Student: How does an antibody grip a surface where greasy methionines lie among glutamates, lysine and arginine? The target is a bacterial RNA polymerase sigma factor 54 DNA-binding domain-containing protein.

Target sequence: MPRSQEGLTELSSVAVREMIRKMVEEEDPNHPLKDQEIVGRLKAQNVELARRTVAKYRMELSIPSASRRKRLS

Starting antibody Fv: VH: QVQLKESGPGLVAPSQSLSITCTVSGFSLTSSNVHWVRQPPGKGLEWLGVILSYGKTKYNSALMSRLSINRDNSKSQVFLKLNSLQTDDTAIYYCARLNPESPFYFDYWGQGTLVTVSA VL: DIQMTQSPASLSASVGETVTITCRASENVIILVAWYQHKQGKSPQLLVYNARNLAEGVPSRFSGSGSGTQFSLKINSLQPEDFGSYYCQHMLRSPSTFGGGTKLEIK

In silico complex, binder last:
């Protein structure tokens, strides 16, 4: 498996939470990222988190669930 | 294969408008953010703005009164327009893709197009 | 806006030497810093993202470090193809500003 760097597995929880914040801030509001989709994007960067941990970090950031962020277009 | 290519006017007079087209291939504009960056001669890189995958734009605050970014998704083109040109707008202009899976770096850049603003 | 102060502005070194380029952010950018190599006549190329992750295909002699406001790019065993300009960029929020650049000249 190609990896960008071994240090990615040592990222602090602060750094991972900021990655989640940036992904949500730039998401399409008509198709908000579900927690499982955030898990997948983090995994592509060699950051492996359970969905429940993504949800925990998202809630610590005061970011609502995908369904609550969704807007009608 | 992902590619971006800028096409611009080359030489433009002061006070007029600059229009540059970024033509992309190998990805959809609706799946990625496209950024614009310029480099004046002998100077560093300057971030200009972005059009997000769903069409929202953000601009460098120093330029936002003169700058607009638009796109045509069906033609795979992003457009940069800069009004009220001055000679210090001379630069190589680049478009770049923000990695859609890892939005923390630009993974592909165009070759750049030189625009000279001269009387 | 977040300012990125990069030093040195220029640097001369011999093949085989180790060089370090630094970048300071005017506010905490956590680890959201990328480094690019920009050779004359070419487009910029990614070297490092998230402060320390080496991009695909980049030689292992390059490494990045830092967090918060202080960041470094290190090039071990400098090679002739490493000459050119280097830029840091923060990715915390718009505008995603660049450092002023470092021109690396090989003796």
């Amino acid at each position: 498996m190609p990896r960008s760097q071994e240090g990615l597995t040592e990222l602090s929880s602060v750094a991972v939470r900021e990655m989640i914040r940036k992904m949500v801030e730039e998401e399409d509001p008509n198709h908000p990222l579900k927690d499982q989709e955030i898990v997948g994007r983090l995994k592509a960067q060699n950051v492996e988190l359970a969905r429940r941990t993504v949800a925990k970090y998202r809630m610590e950031l005061s970011i609502p669930s995908a369904s609550r962020r969704k807007r009608l277009s | 294969q992902v590619q971006l290519k800028e096409s611009g006017p080359g030489l433009v007079a002061p006070s007029q408008s600059l229009s540059i087209t970024c033509t992309v291939s190998g990805f959809s504009l609706t799946s990625s953010n496209v950024h614009w960056v310029r480099q004046p001669p002998g100077k560093g890189l300057e971030w200009l703005g972005v059009i997000l995958s769903y069409g929202k734009t953000k601009y460098n605050s120093a330029l936002m009164s003169r700058l607009s970014i638009n796109r045509d998704n069906s033609k795979s083109q992003v457009f940069l327009k800069l009004n009220s040109l001055q000679t210090d707008d001379t630069a190589i202009y680049y478009c770049a893709r923000l990695n859609p899976e890892s939005p923390f770096y630009f993974d592909y850049w165009g070759q750049g197009t030189l625009v000279t603003v001269s009387a | 806006d977040i300012q990125m102060t990069q030093s040195p502005a220029s640097l001369s070194a011999s093949v085989g030497e180790t060089v370090t380029i630094t970048c300071r952010a005017s506010e905490n950018v956590i680890i959201l810093v990328a480094w690019y190599q920009h050779k004359q006549g070419k487009s910029p190329q990614l070297l490092v993202y998230n402060a320390r992750n080496l991009a695909e295909g980049v030689p292992s002699r390059f490494s990045g470090s830092g967090s918060g406001t202080q960041f470094s790019l290190k090039i071990n065993s400098l090679q002739p193809e490493d000459f050119g300009s280097y830029y840091c960029q923060h990715m915390l929020r718009s505008p995603s500003t660049f450092g002023g650049g470092t021109k690396l000249e090989i003796k």

Tutor: It must cover nonpolar patches while accommodating the charges beside them. All structures and outcomes here are model predictions, untested by experiment. H: and L: mark the antibody's heavy and light chains, each numbered sequentially; unprefixed residues are the target's.

Student: What does H:Y54R + H:S102L + L:R52N do to the starting design?

Tutor: It is predicted to impair binding. Originally, H:Tyr54 in CDR-H2 lies against the Glu27–Asp28–Pro29 loop, H:Ser102 in CDR-H3 hydrogen-bonds to Gln45, and L:Arg52 grazes Glu10 and Leu11. The mutant has no reliable placement, so the cause stays open.

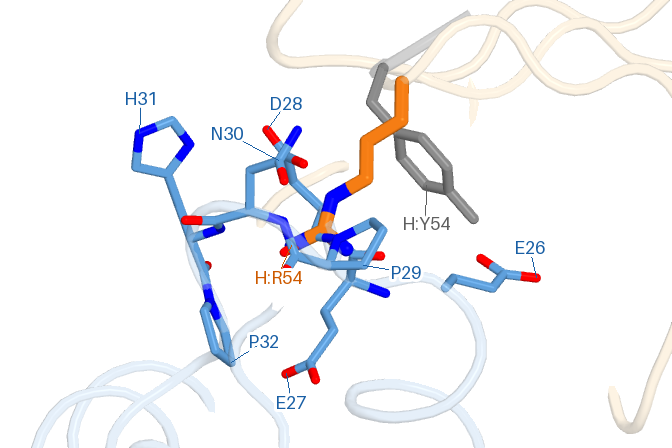
H:Y54R overlaid on the earlier pose near Glu27, Asp28 and Pro29, with the old side chain gray, the new orange and target residues blue. These views use one predicted model apiece and draw its polar contacts as dashes; the description keeps to bonds found in a majority of the models.

Student: And H:S102D + L:I30V + L:N53D?

Tutor: The predicted effect is negative, again without a trustworthy pose. Valine might cover less of Val14, Ala15 and Glu18 than L:Ile30 in CDR-L1, and added acids might repel the glutamates. L:Asn53 has no stable contact to lose.

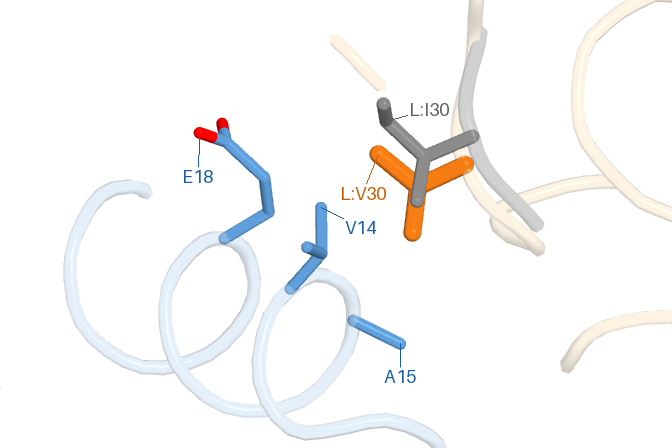
L:I30V overlaid on the earlier pose beside Val14, Ala15 and Glu18.

Student: What about H:S102L + L:S96I?

Tutor: This is predicted to impair binding, and docking is uncertain. Leucine cannot reproduce serine's side-chain hydrogen bonding, a possible cost beside Gln45. L:Ser96 makes no lasting contact, but could matter indirectly.

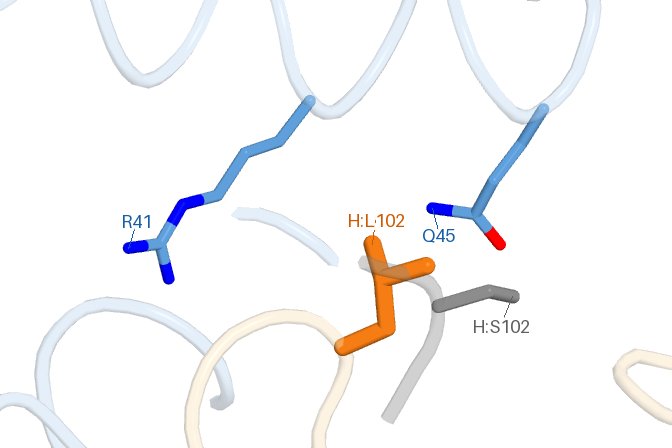
H:S102L with Arg41 and Gln45.

Student: How does H:S102N + L:R52H fare?

Tutor: The predicted effect is neutral. Asparagine touches Gln45 without the hydrogen bond, and histidine loses arginine's faint contacts. Perhaps in compensation, H:Pro103's backbone bonds to Lys22 and L:Leu92 meets Glu18.

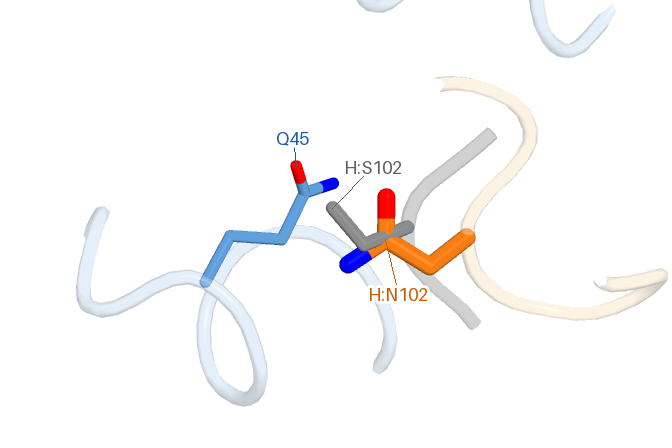
H:S102N beside Gln45.

Student: And H:E101L + L:I30L + L:V33L?

Tutor: Predicted binding is about unchanged. H:Leu101 brushes Met23, Arg41, Ala44 and Gln45, where glutamate only brushed Arg41. L:Leu30 keeps Val14 and Glu18 but loses Ala15, and L:Leu33, like valine, stays off the target.

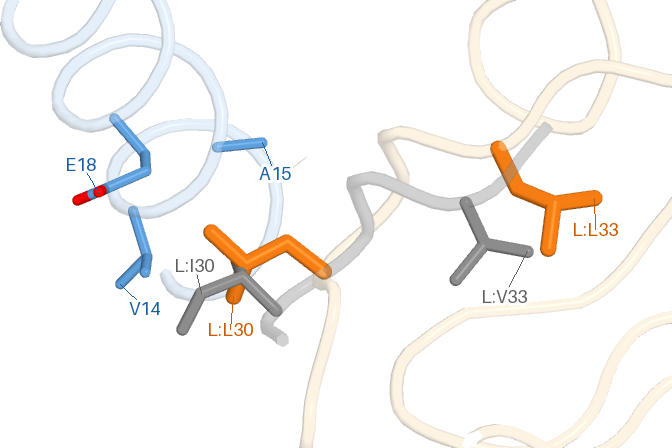
L:I30L + L:V33L with Val14, Ala15 and Glu18.

Student: What of L:N50Q + L:R52E?

Tutor: For this CDR-L2 pair the predicted effect is negative, with no dependable pose. L:Asn50 rests against Met19, where longer glutamine may fit poorly, and the charge reversal could bring an acid near Glu10.

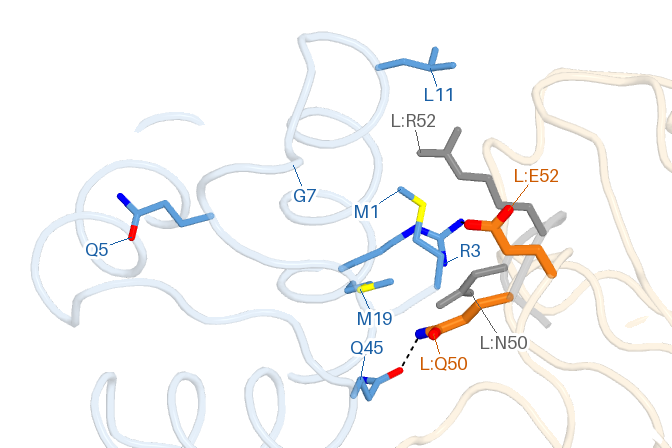
L:N50Q + L:R52E with target residues including Leu11 and Met19.

Student: And H:Y54K + L:L54T?

Tutor: Little change in binding is predicted. Lysine retains only Pro29 of tyrosine's partners, and L:Thr54, like leucine, has no steady contact. The pose moves, bringing H:Leu98 against Glu26, H:Glu101 against Arg41 and H:Pro103 against Lys22, possibly offsetting the loss.

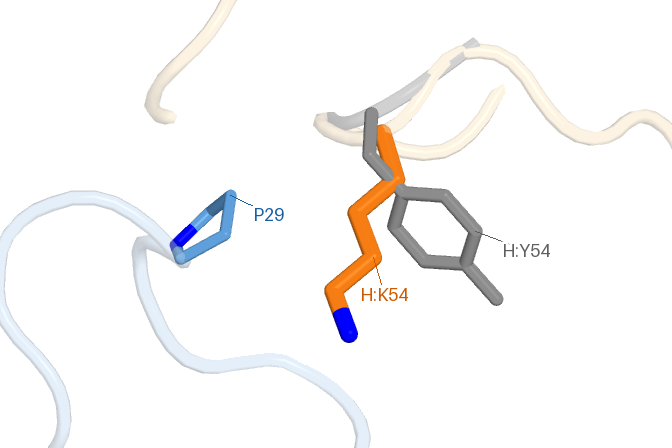
H:Y54K beside Pro29, with the old binder overlaid on the new pose.

Student: What does H:P103L + L:M91D do?

Tutor: It is predicted to improve binding and becomes the best design so far. H:Leu103 in CDR-H3 keeps proline's Met23 contact and adds a backbone hydrogen bond to Lys22. L:Asp91 in CDR-L3 keeps methionine's backbone bond to Lys22 and adds a salt bridge. As the pose shifts, H:Lys58 pairs with Glu25, while H:Phe104 leaves Met23 and Gln45. Engaging Lys22 from both chains plausibly helps, though neither substitution is tested alone.

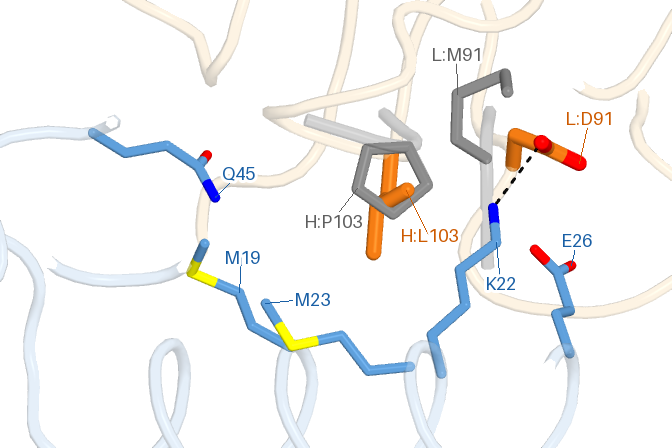
H:P103L + L:M91D with Met19, Lys22, Met23, Glu26 and Gln45.

Student: Building on that, H:L52T + H:S102N + H:F104Y?

Tutor: The predicted effect is negative. H:Asn102 and H:Tyr104 preserve their predecessors' contacts, with Gln45 and with Met19 and Lys22 respectively. But shorter H:Thr52 loses leucine's contact with Glu26, and a changed pose pulls L:Ile30 off Val14 and Glu18. Those losses may outweigh the gains, such as L:Asn50 bonding to Gln45.

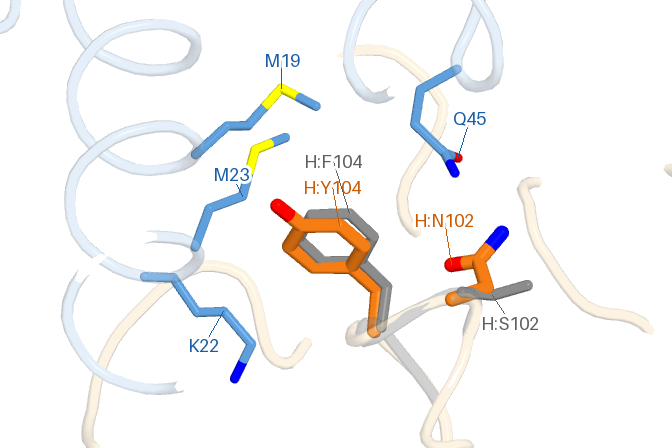
H:F104Y + H:S102N near Met19, Lys22, Met23 and Gln45, with the old binder overlaid on the new pose.

Student: And L:L32F + L:V33L?

Tutor: The predicted effect is strongly positive, making this the best design so far. L:Leu32 in CDR-L1 only skims Glu18, whereas phenylalanine covers Ala15, Glu18 and Met19. A broad ring suits that largely nonpolar helix face and probably explains the gain, although L:Leu33, still off the target, could shape the loop. The pose adjusts, leaving L:Asp91 near like-charged Glu26.

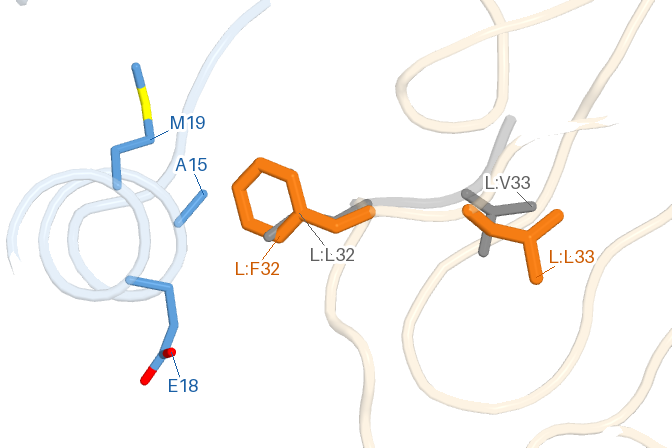
L:L32F + L:V33L with Ala15, Glu18 and Met19.

Student: From there, what about H:Y54N + L:I30K?

Tutor: It is predicted to impair binding greatly. Asparagine trades tyrosine's broad loop contact for hydrogen bonds to the Glu26 and Glu27 backbone. Lysine forms a salt bridge with Glu18, but loses Ala15 and approaches positive Arg21. L:Phe32 also leaves Met19. The polar gains apparently cannot repay the lost packing.

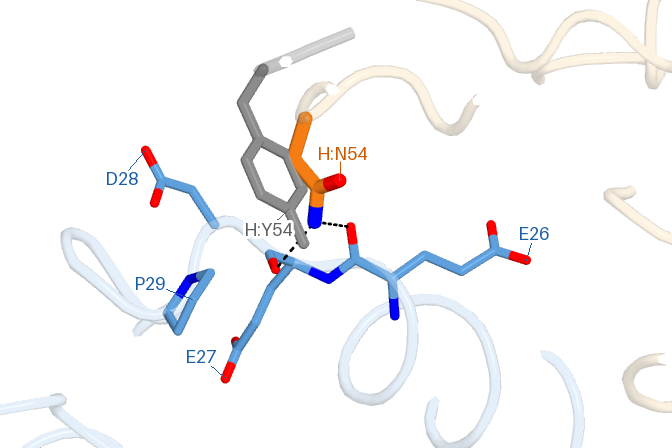
H:Y54N with Glu26, Glu27, Asp28 and Pro29.

Student: And H:L98Y + H:L103R?

Tutor: A large negative effect is predicted. H:Tyr98 only grazes Lys22, where leucine also grazed Glu26. In the altered pose, H:Arg103 loses leucine's hold on Lys22 and Met23. A positive charge probably sits badly between lysine and methionine.

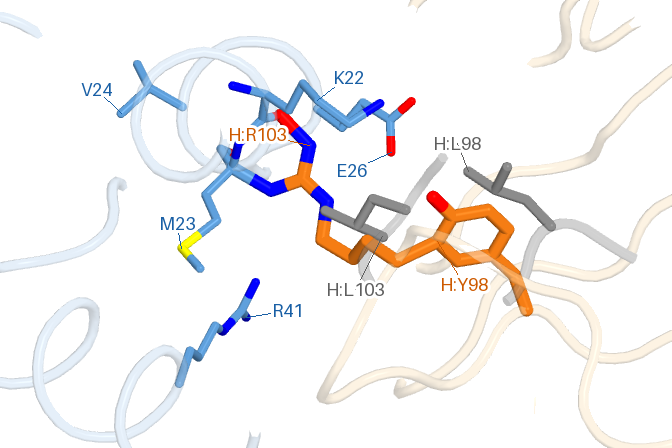
H:L103R + H:L98Y with Lys22, Met23, Val24, Glu26 and Arg41.

Student: How about H:Y54R + L:L92F?

Tutor: This is predicted to impair binding sharply. Arginine keeps only Pro29, while phenylalanine settles against Glu18, replacing leucine's light touches on Glu18, Lys22 and Glu25. The pose moves and H:Leu103 loses its Lys22 hydrogen bond. Lysine at H:54 was tolerated with similarly reduced contact, so that reduction alone is an incomplete explanation.

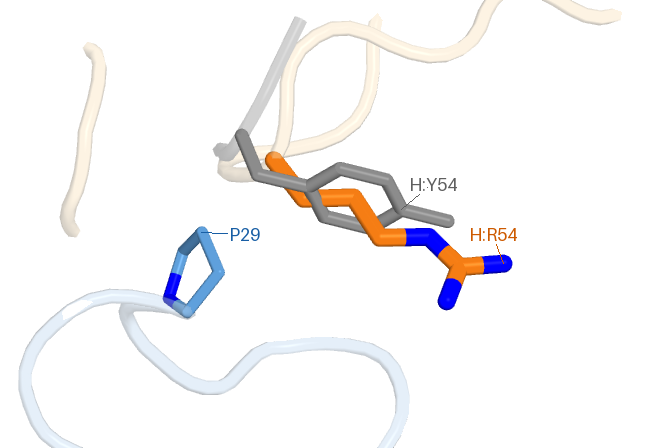
H:Y54R beside Pro29, with the old binder overlaid on the new pose.

Student: And H:S102N + L:L92W?

Tutor: The predicted effect is negative. Asparagine hydrogen-bonds to Gln45, which serine now only brushes, and tryptophan leans on Glu18. L:Arg93 gains a salt bridge to Glu18 but nears Arg21. That repulsion or tryptophan's bulk might cost something, but the contacts give no clear answer.

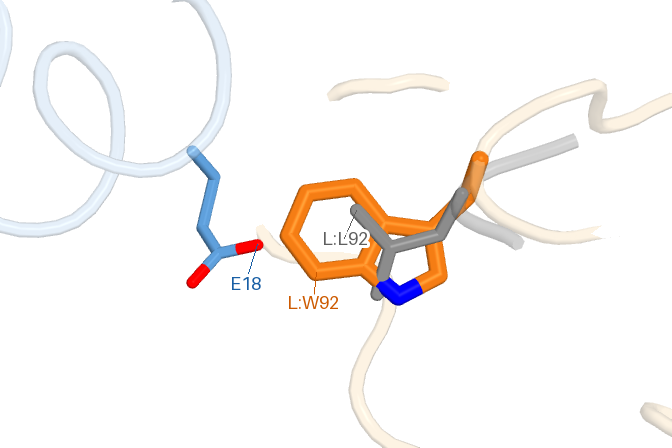
L:L92W beside Glu18.

Student: What does H:S32Y + L:R52N + L:S94D do?

Tutor: It is predicted to improve binding and becomes the best design so far. H:Tyr32, like serine, has no stable contact, L:Asn52 loses arginine's brush with Thr9, and L:Asp94 nears like-charged Glu25 and Glu26, where serine touched nothing. In the shifted pose, H:Leu52 meets Glu26 and H:Tyr54 bonds to Glu27's backbone. However, the H:Asn33–Glu26 and H:Leu103–Lys22 hydrogen bonds go, as does L:Asp91's salt bridge. These contacts leave the gain unexplained.

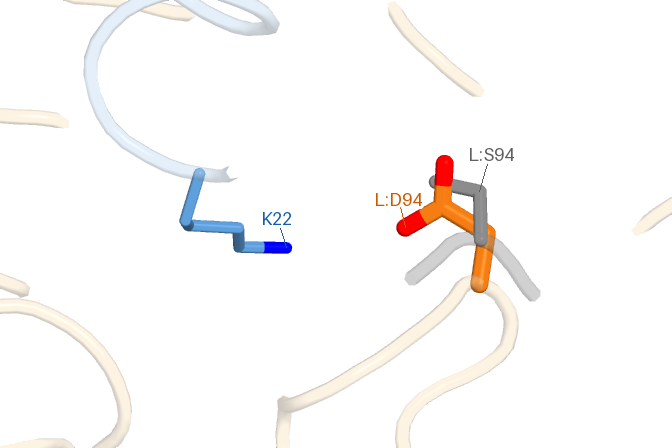
L:S94D with Lys22.

Student: And H:Y54E + H:L103Y on that background?

Tutor: The predicted effect is strongly negative, and no credible pose emerges. Glutamate could repel Glu27 and Asp28, and tyrosine may be too bulky where H:Leu103 nestles among Met19, Lys22 and Met23.

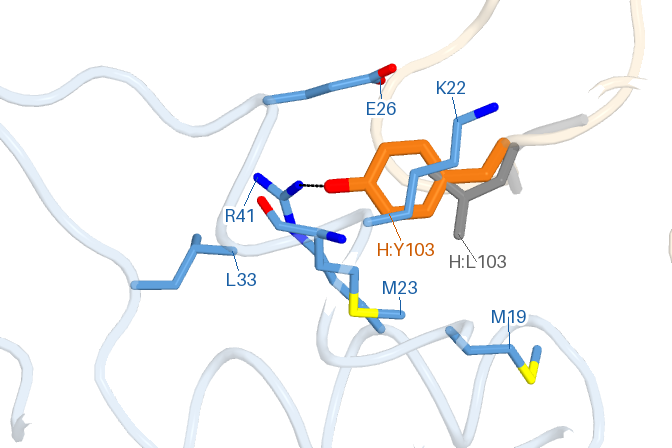
H:L103Y with target residues including Met19, Lys22 and Met23.

Student: Which design is best overall?

Tutor: The one carrying H:S32Y + H:P103L + L:L32F + L:V33L + L:R52N + L:M91D + L:S94D. Its predicted binding is far better than the start's, and its interface is modelled with confidence.

Final sequence: VH: QVQLKESGPGLVAPSQSLSITCTVSGFSLTSYNVHWVRQPPGKGLEWLGVILSYGKTKYNSALMSRLSINRDNSKSQVFLKLNSLQTDDTAIYYCARLNPESLFYFDYWGQGTLVTVSA VL: DIQMTQSPASLSASVGETVTITCRASENVIIFLAWYQHKQGKSPQLLVYNANNLAEGVPSRFSGSGSGTQFSLKINSLQPEDFGSYYCQHDLRDPSTFGGGTKLEIK

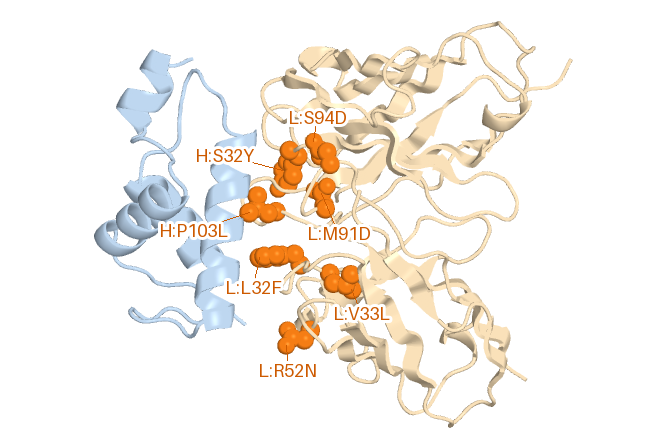
The final complex, with the target pale blue, the binder pale orange and side chains differing from the start as orange spheres.

Student: So what does this target want?

Tutor: The predictions favor nonpolar coverage of the helix from Val14 to Met23: isoleucines at L:30 and L:31, phenylalanines at L:32 and H:104, and leucine at H:103. They also favor tyrosine at H:54 against the Glu27–Pro29 loop and leucine at H:52 against Glu26.

Polar contacts surround that core: H:Lys58 pairs with Glu25 and Glu26, L:Arg93 with Glu18, and H:Glu101 makes a backbone bond to Gln45. L:Asp91 bonds to Lys22 through backbone, though its salt bridge appears dispensable.

The predictions disfavor mutants with arginine or tyrosine at H:103, lysine at L:30, aromatics at L:92, leucine or aspartate at H:102, and arginine, asparagine or glutamate at H:54. Each came with other substitutions, so these warnings are inferences.